The starting design was a nanobody lying against a helical surface of a GINS subunit domain-containing protein from Nitrososphaerota.

Target: MIRIADSEGVHVTGFELAEVKFTFESAVDVDVAGTKIKAREGEVMNLPRYVAAILEGEKYGQIQEQDMVVELKQAIVKENVQGEFEISTLDEHFYIRLRAYMKKLPETDYDKVESMLYSLLRKRHGKIVRLADSSKLTAELSSKMTVEEREFYVKLHEISSGFTGRIMGGEK

Starting nanobody: EVKLVESGGGLVQPGGSLRLSCAASGSLSSLDDIGWYRQTPGKQRDLVADIDDTGLKVYGDSVKGRFTISRDNTKNTVYLQMNSLKPEDTAVYYCYGLVDFEKNYWGQGTQVTVSS

All structures and binding outcomes here were computed, not measured. Numbering is sequential along each chain, without an antibody scheme.

The nanobody's CDR1 and CDR2 aspartates (D33, D50, D52, D53) formed salt bridges to target K73 or K112. Its framework residues Y37 and W106, with Y96 in CDR3, covered target V77, while its F101 rested on target K112, S115 and M116. Each design was made from the best design so far.

## Design 1: T54D

Introducing T54D was predicted to leave binding about the same. In CDR2, T54 had no steady target contact, and the aspartate only grazed target K112, forming no salt bridge.

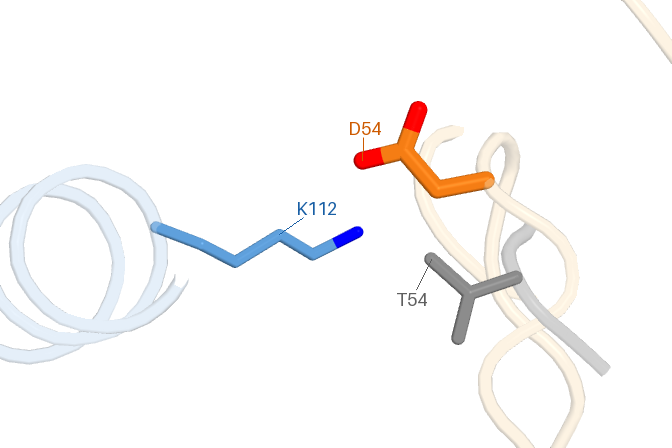
T54D near target K112, with the old side chain gray, the new one orange and target residues blue. Throughout, dashed lines are the polar contacts of just the one model drawn; only those that persist from model to model count as bonds in the text.

## Design 2: D50Q

The prediction for D50Q was poorer binding. Neutral glutamine could not replace this CDR2 salt bridge to target K73, a likely cause, although the complex could not be modelled reliably.

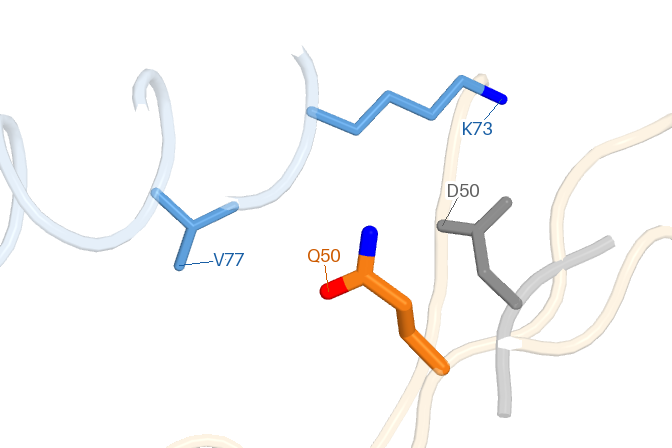
D50Q beside target K73 and V77.

## Design 3: D33L+D53N

With D33L+D53N in place, expected affinity was essentially unchanged. Salt bridges to target K73 and K112 disappeared, the pose shifted, and L33 settled on target V77. Apparently these two charges were replaceable.

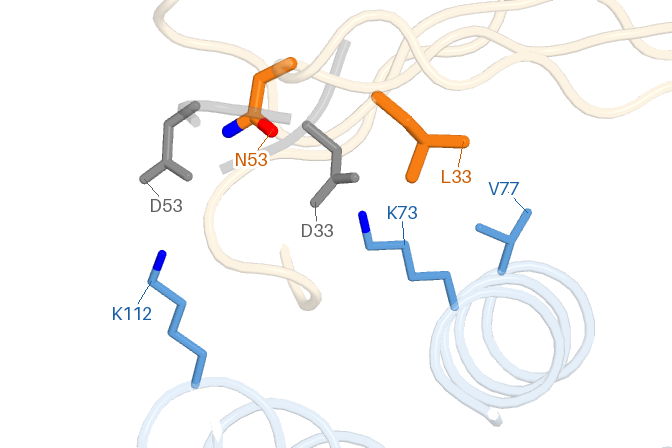
D33L+D53N with target K73, V77 and K112.

## Design 4: V58L+E102S

Introducing V58L+E102S left predicted binding intact. In CDR2, the longer leucine reached target K73 as well as V70, while in CDR3 serine gave up a salt bridge to target R122 and a backbone hydrogen bond to N80. The starting design stayed the best so far.

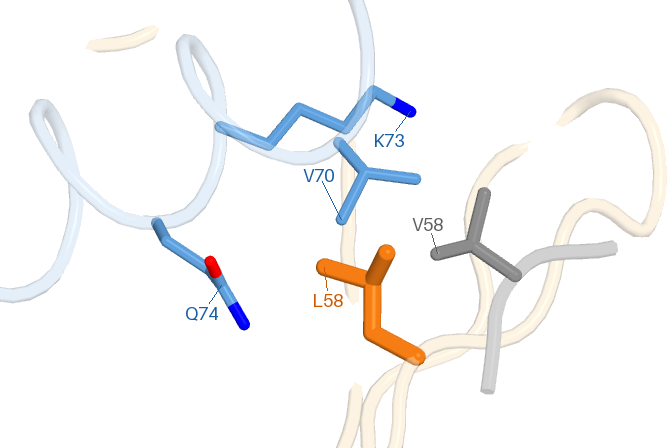
V58L against target V70, K73 and Q74.

## Design 5: N104V

The bottom line on N104V was greatly improved predicted binding, and it was carried forward. The CDR3 asparagine had touched target N80, whereas valine also met V77, probably suiting that hydrophobic patch better. The pose shifted, with binder Y37 and D50 gaining hydrogen bonds to target Q74 as D52 and D53 lost their salt bridges to target K112.

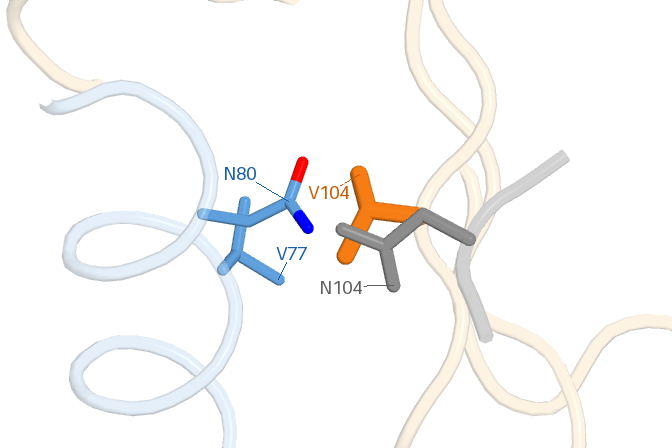
N104V beside target V77 and N80.

## Design 6: F101M

Once F101M was in the sequence, modelled affinity was lower. The CDR3 ring had lain against target K73, K112 and M116. Methionine kept the backbone hydrogen bond to target S119 but lost the K112 contact, which may have mattered in this pose.

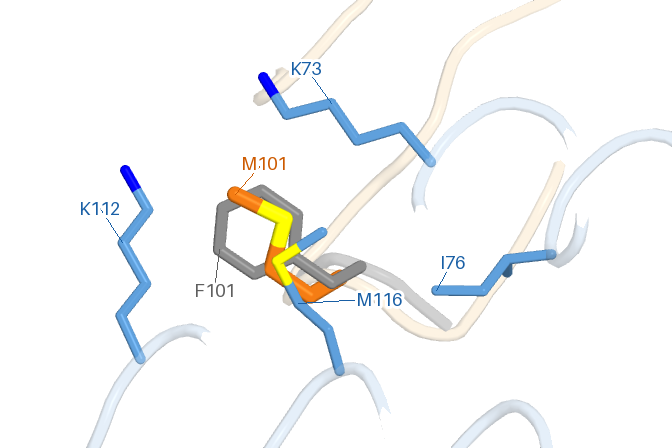
F101M among target K73, I76, K112 and M116.

## Design 7: L56W+V58T

Introducing L56W+V58T raised predicted binding, and both were kept. In CDR2, L56 had only brushed target V70, but the broad tryptophan ring lay on V69 and K112. Threonine preserved valine's contact with target V70 and added packing and a hydrogen bond to K73. The pose moved, and the two contributions could not be separated.

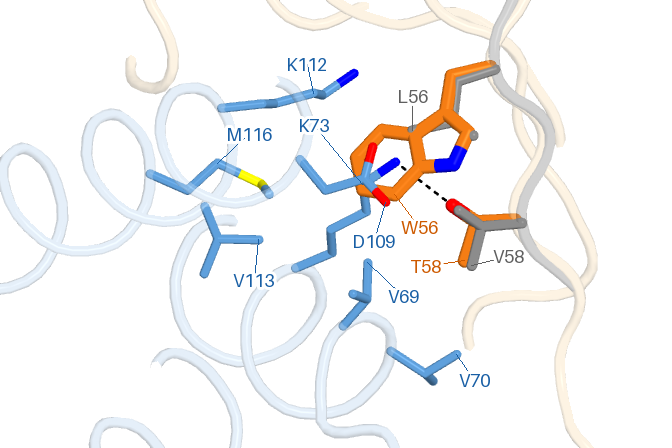
L56W+V58T near target V69, V70, K73 and K112, with the old binder overlaid on the new pose.

## Design 8: D33V+D50L

The prediction for D33V+D50L was much poorer binding. Both salt bridges to target K73 gave way to hydrophobic contacts with V77 in a shifted pose. Since design 3 had tolerated losing D33, D50L was the likelier culprit.

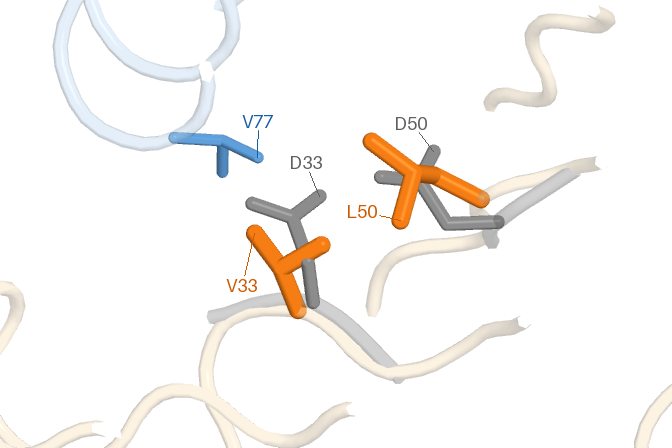
D33V+D50L near target V77, with the old binder overlaid on the new pose.

## Design 9: F101Y+V104Y

With F101Y+V104Y in CDR3, expected affinity fell. Y101 kept target S115 and S119 but lost M116, while Y104 kept target V77 and traded V81 for I76 and N80. The bulkier, more polar side chains perhaps fitted less well, though either could have been responsible.

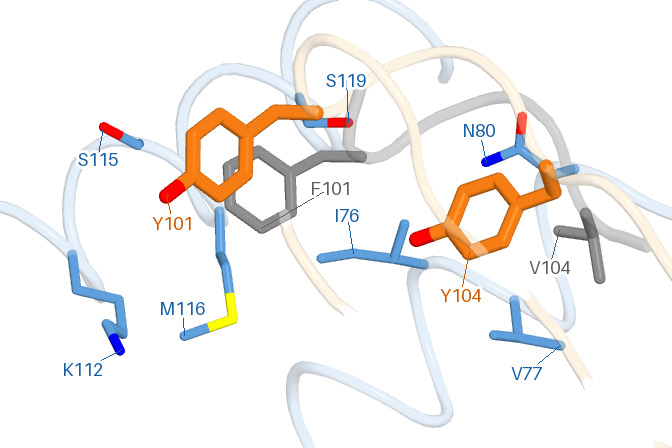
F101Y+V104Y with target I76, V77, N80, S115 and M116.

## Design 10: D52E

Introducing D52E sharply lowered predicted binding. In the best design so far, D52 again paired with target K112. Glutamate paired with K73 instead, and binder L47 came off target V70 and K73 as the pose shifted. One extra methylene apparently misplaced the charge.

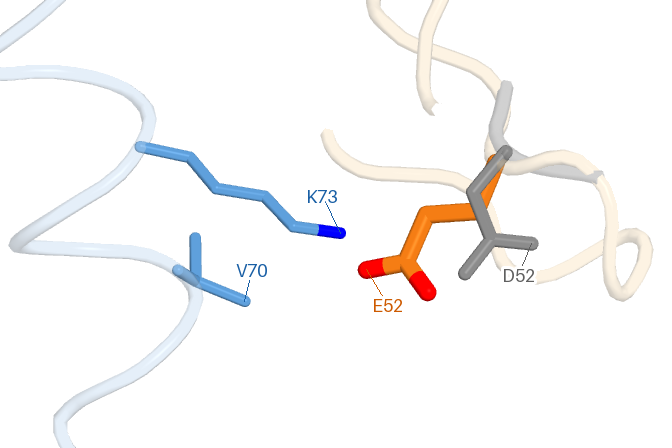
D52E near target V70 and K73, with the old binder overlaid on the new pose.

## Design 11: D50Q+D100N

The computed verdict on D50Q+D100N was far poorer binding. The nanobody shifted, and neither amide held a steady target contact. D100 in CDR3 had only skimmed target S119, so losing D50's salt bridge to target K73 probably mattered more.

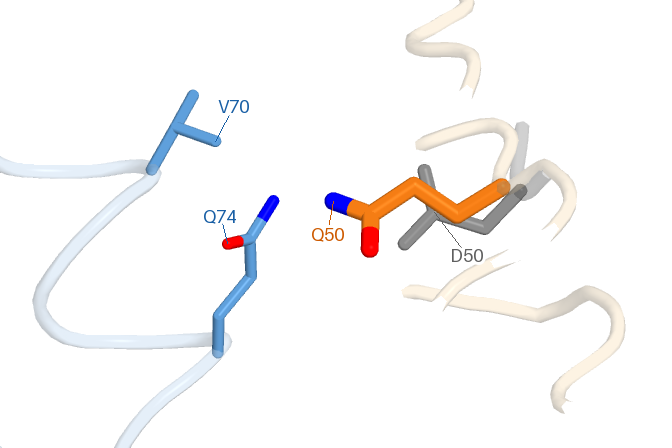
D50Q with target V70 and Q74, the old binder overlaid on the new pose.

## Design 12: D52A

Once D52A was in, predicted affinity was lower. Small, uncharged alanine lost the salt bridge and scarcely reached target K112. This cost less than glutamate had, perhaps because the pose held.

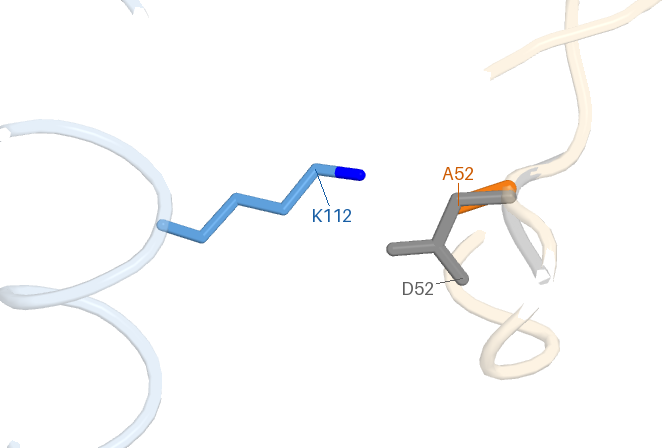
D52A beside target K112.

## Design 13: D50I+Y59F

Introducing D50I+Y59F greatly weakened modelled binding. Neither new CDR2 residue steadily touched the target. Y59 had made only glancing contact with target V70, so suspicion again fell on the missing salt bridge from D50 to target K73.

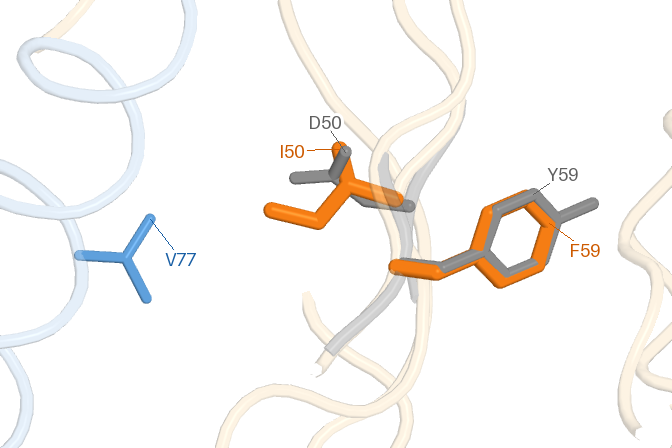
D50I+Y59F with target V77, the old binder overlaid on the new pose.

## Design 14: F101M

The prediction for F101M, now alongside L56W+V58T, was improved binding, and it was kept. Methionine gave up target S115, retained M116 and S119, and added a backbone hydrogen bond to N80. Binder T54 and E102 gained polar contacts with target K112 and K123, respectively. Unlike in design 6, phenylalanine had no K112 packing to lose, which may explain the reversal.

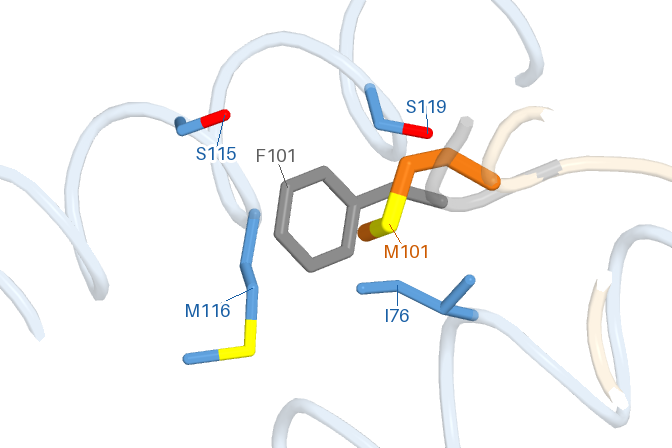
F101M among target I76, S115, M116 and S119.

## Design 15: V104K

With V104K in place, expected affinity was much lower. Lysine hydrogen-bonded to the backbone of target N80 but abandoned V77 and V81 and brought its charge near K123. Lost hydrophobic packing and repulsion plausibly both contributed.

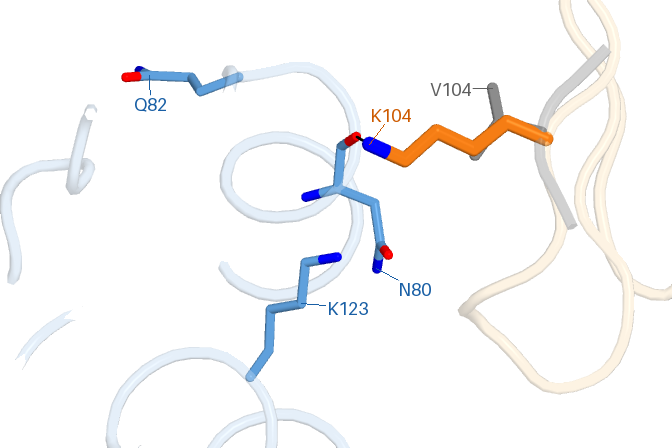
V104K near target N80, Q82 and K123, with the old binder overlaid on the new pose.

## Design 16: M101N

Introducing M101N left predicted binding about level, so methionine stayed. Asparagine still touched target M116 and kept the hydrogen bonds to N80 and S119. Those came from the binder's backbone, which probably explained the tolerance.

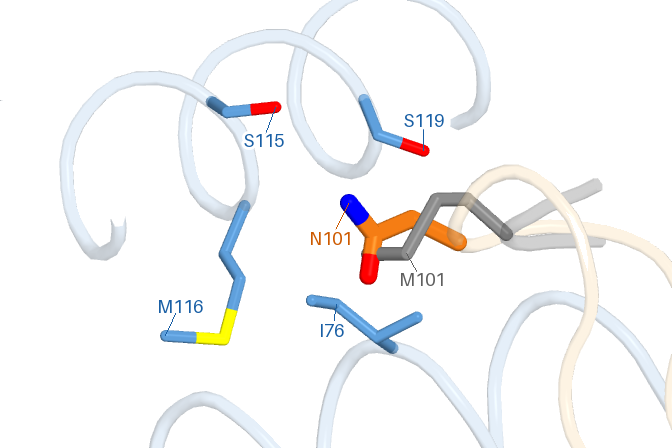
M101N among target I76, S115, M116 and S119.

## Design 17: W56Y

The bottom line on W56Y was far poorer predicted binding. Tryptophan had rested on target K112, but tyrosine merely grazed V70, and the pose shifted. The smaller ring seemingly could not replace the indole's broad surface.

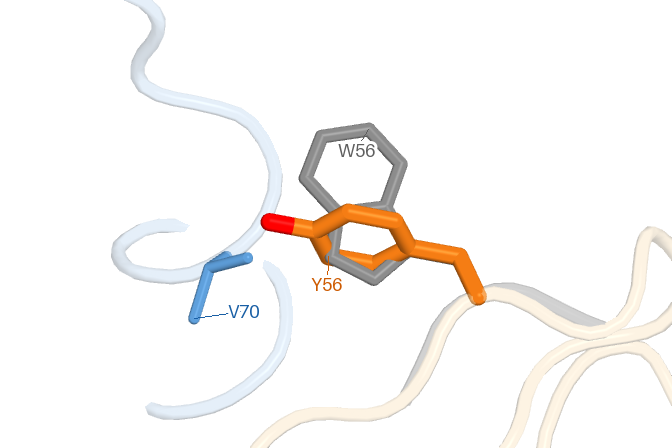
W56Y near target V70, with the old binder overlaid on the new pose.

## Design 18: D33F+T54D

Once D33F+T54D was in, modelled affinity was higher, and both were kept. F33 exchanged a salt bridge to target K73 for packing against K73 and M116, while D54 turned a hydrogen bond to target K112 into a salt bridge. Binder W56 also gained a hydrogen bond to target D109. T54D had been tried alone only in the starting design, so neither substitution could take sole credit.

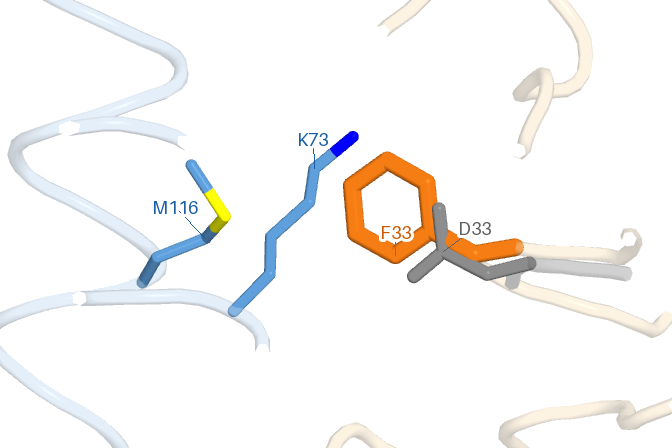
D33F against target K73 and M116.

## What this target wants

Design 18 was the best overall, carrying D33F+T54D+L56W+V58T+F101M+N104V. Its interface was modelled with confidence, and its predicted binding was far better than the starting design's.

Final nanobody: EVKLVESGGGLVQPGGSLRLSCAASGSLSSLDFIGWYRQTPGKQRDLVADIDDDGWKTYGDSVKGRFTISRDNTKNTVYLQMNSLKPEDTAVYYCYGLVDMEKVYWGQGTQVTVSS

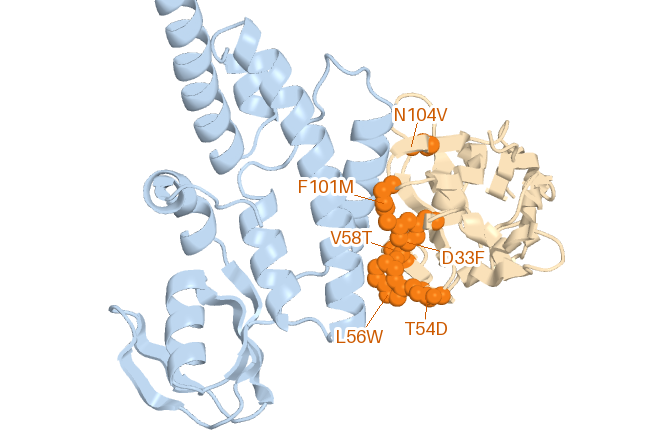
The final complex, with the target pale blue, the binder pale orange and the substituted side chains as orange spheres.

The predictions favored short acidic side chains facing the target's lysines: D50 for target K73, and D52, joined by D54, for target K112. They also favored tryptophan at binder position 56, lying across both lysines, and a compact hydrophobic valine at 104 against target V77 and V81, with binder Y37, Y96 and W106 also covering V77.

Binder F33 and T58 fitted around target K73, though each arrived with a partner substitution. Position 101 accepted methionine or asparagine once W56 and T58 were present, so its preference depended on the rest of the interface.

The predictions argued against neutralizing D50, lengthening or truncating D52, shrinking W56 to tyrosine, or placing lysine at 104.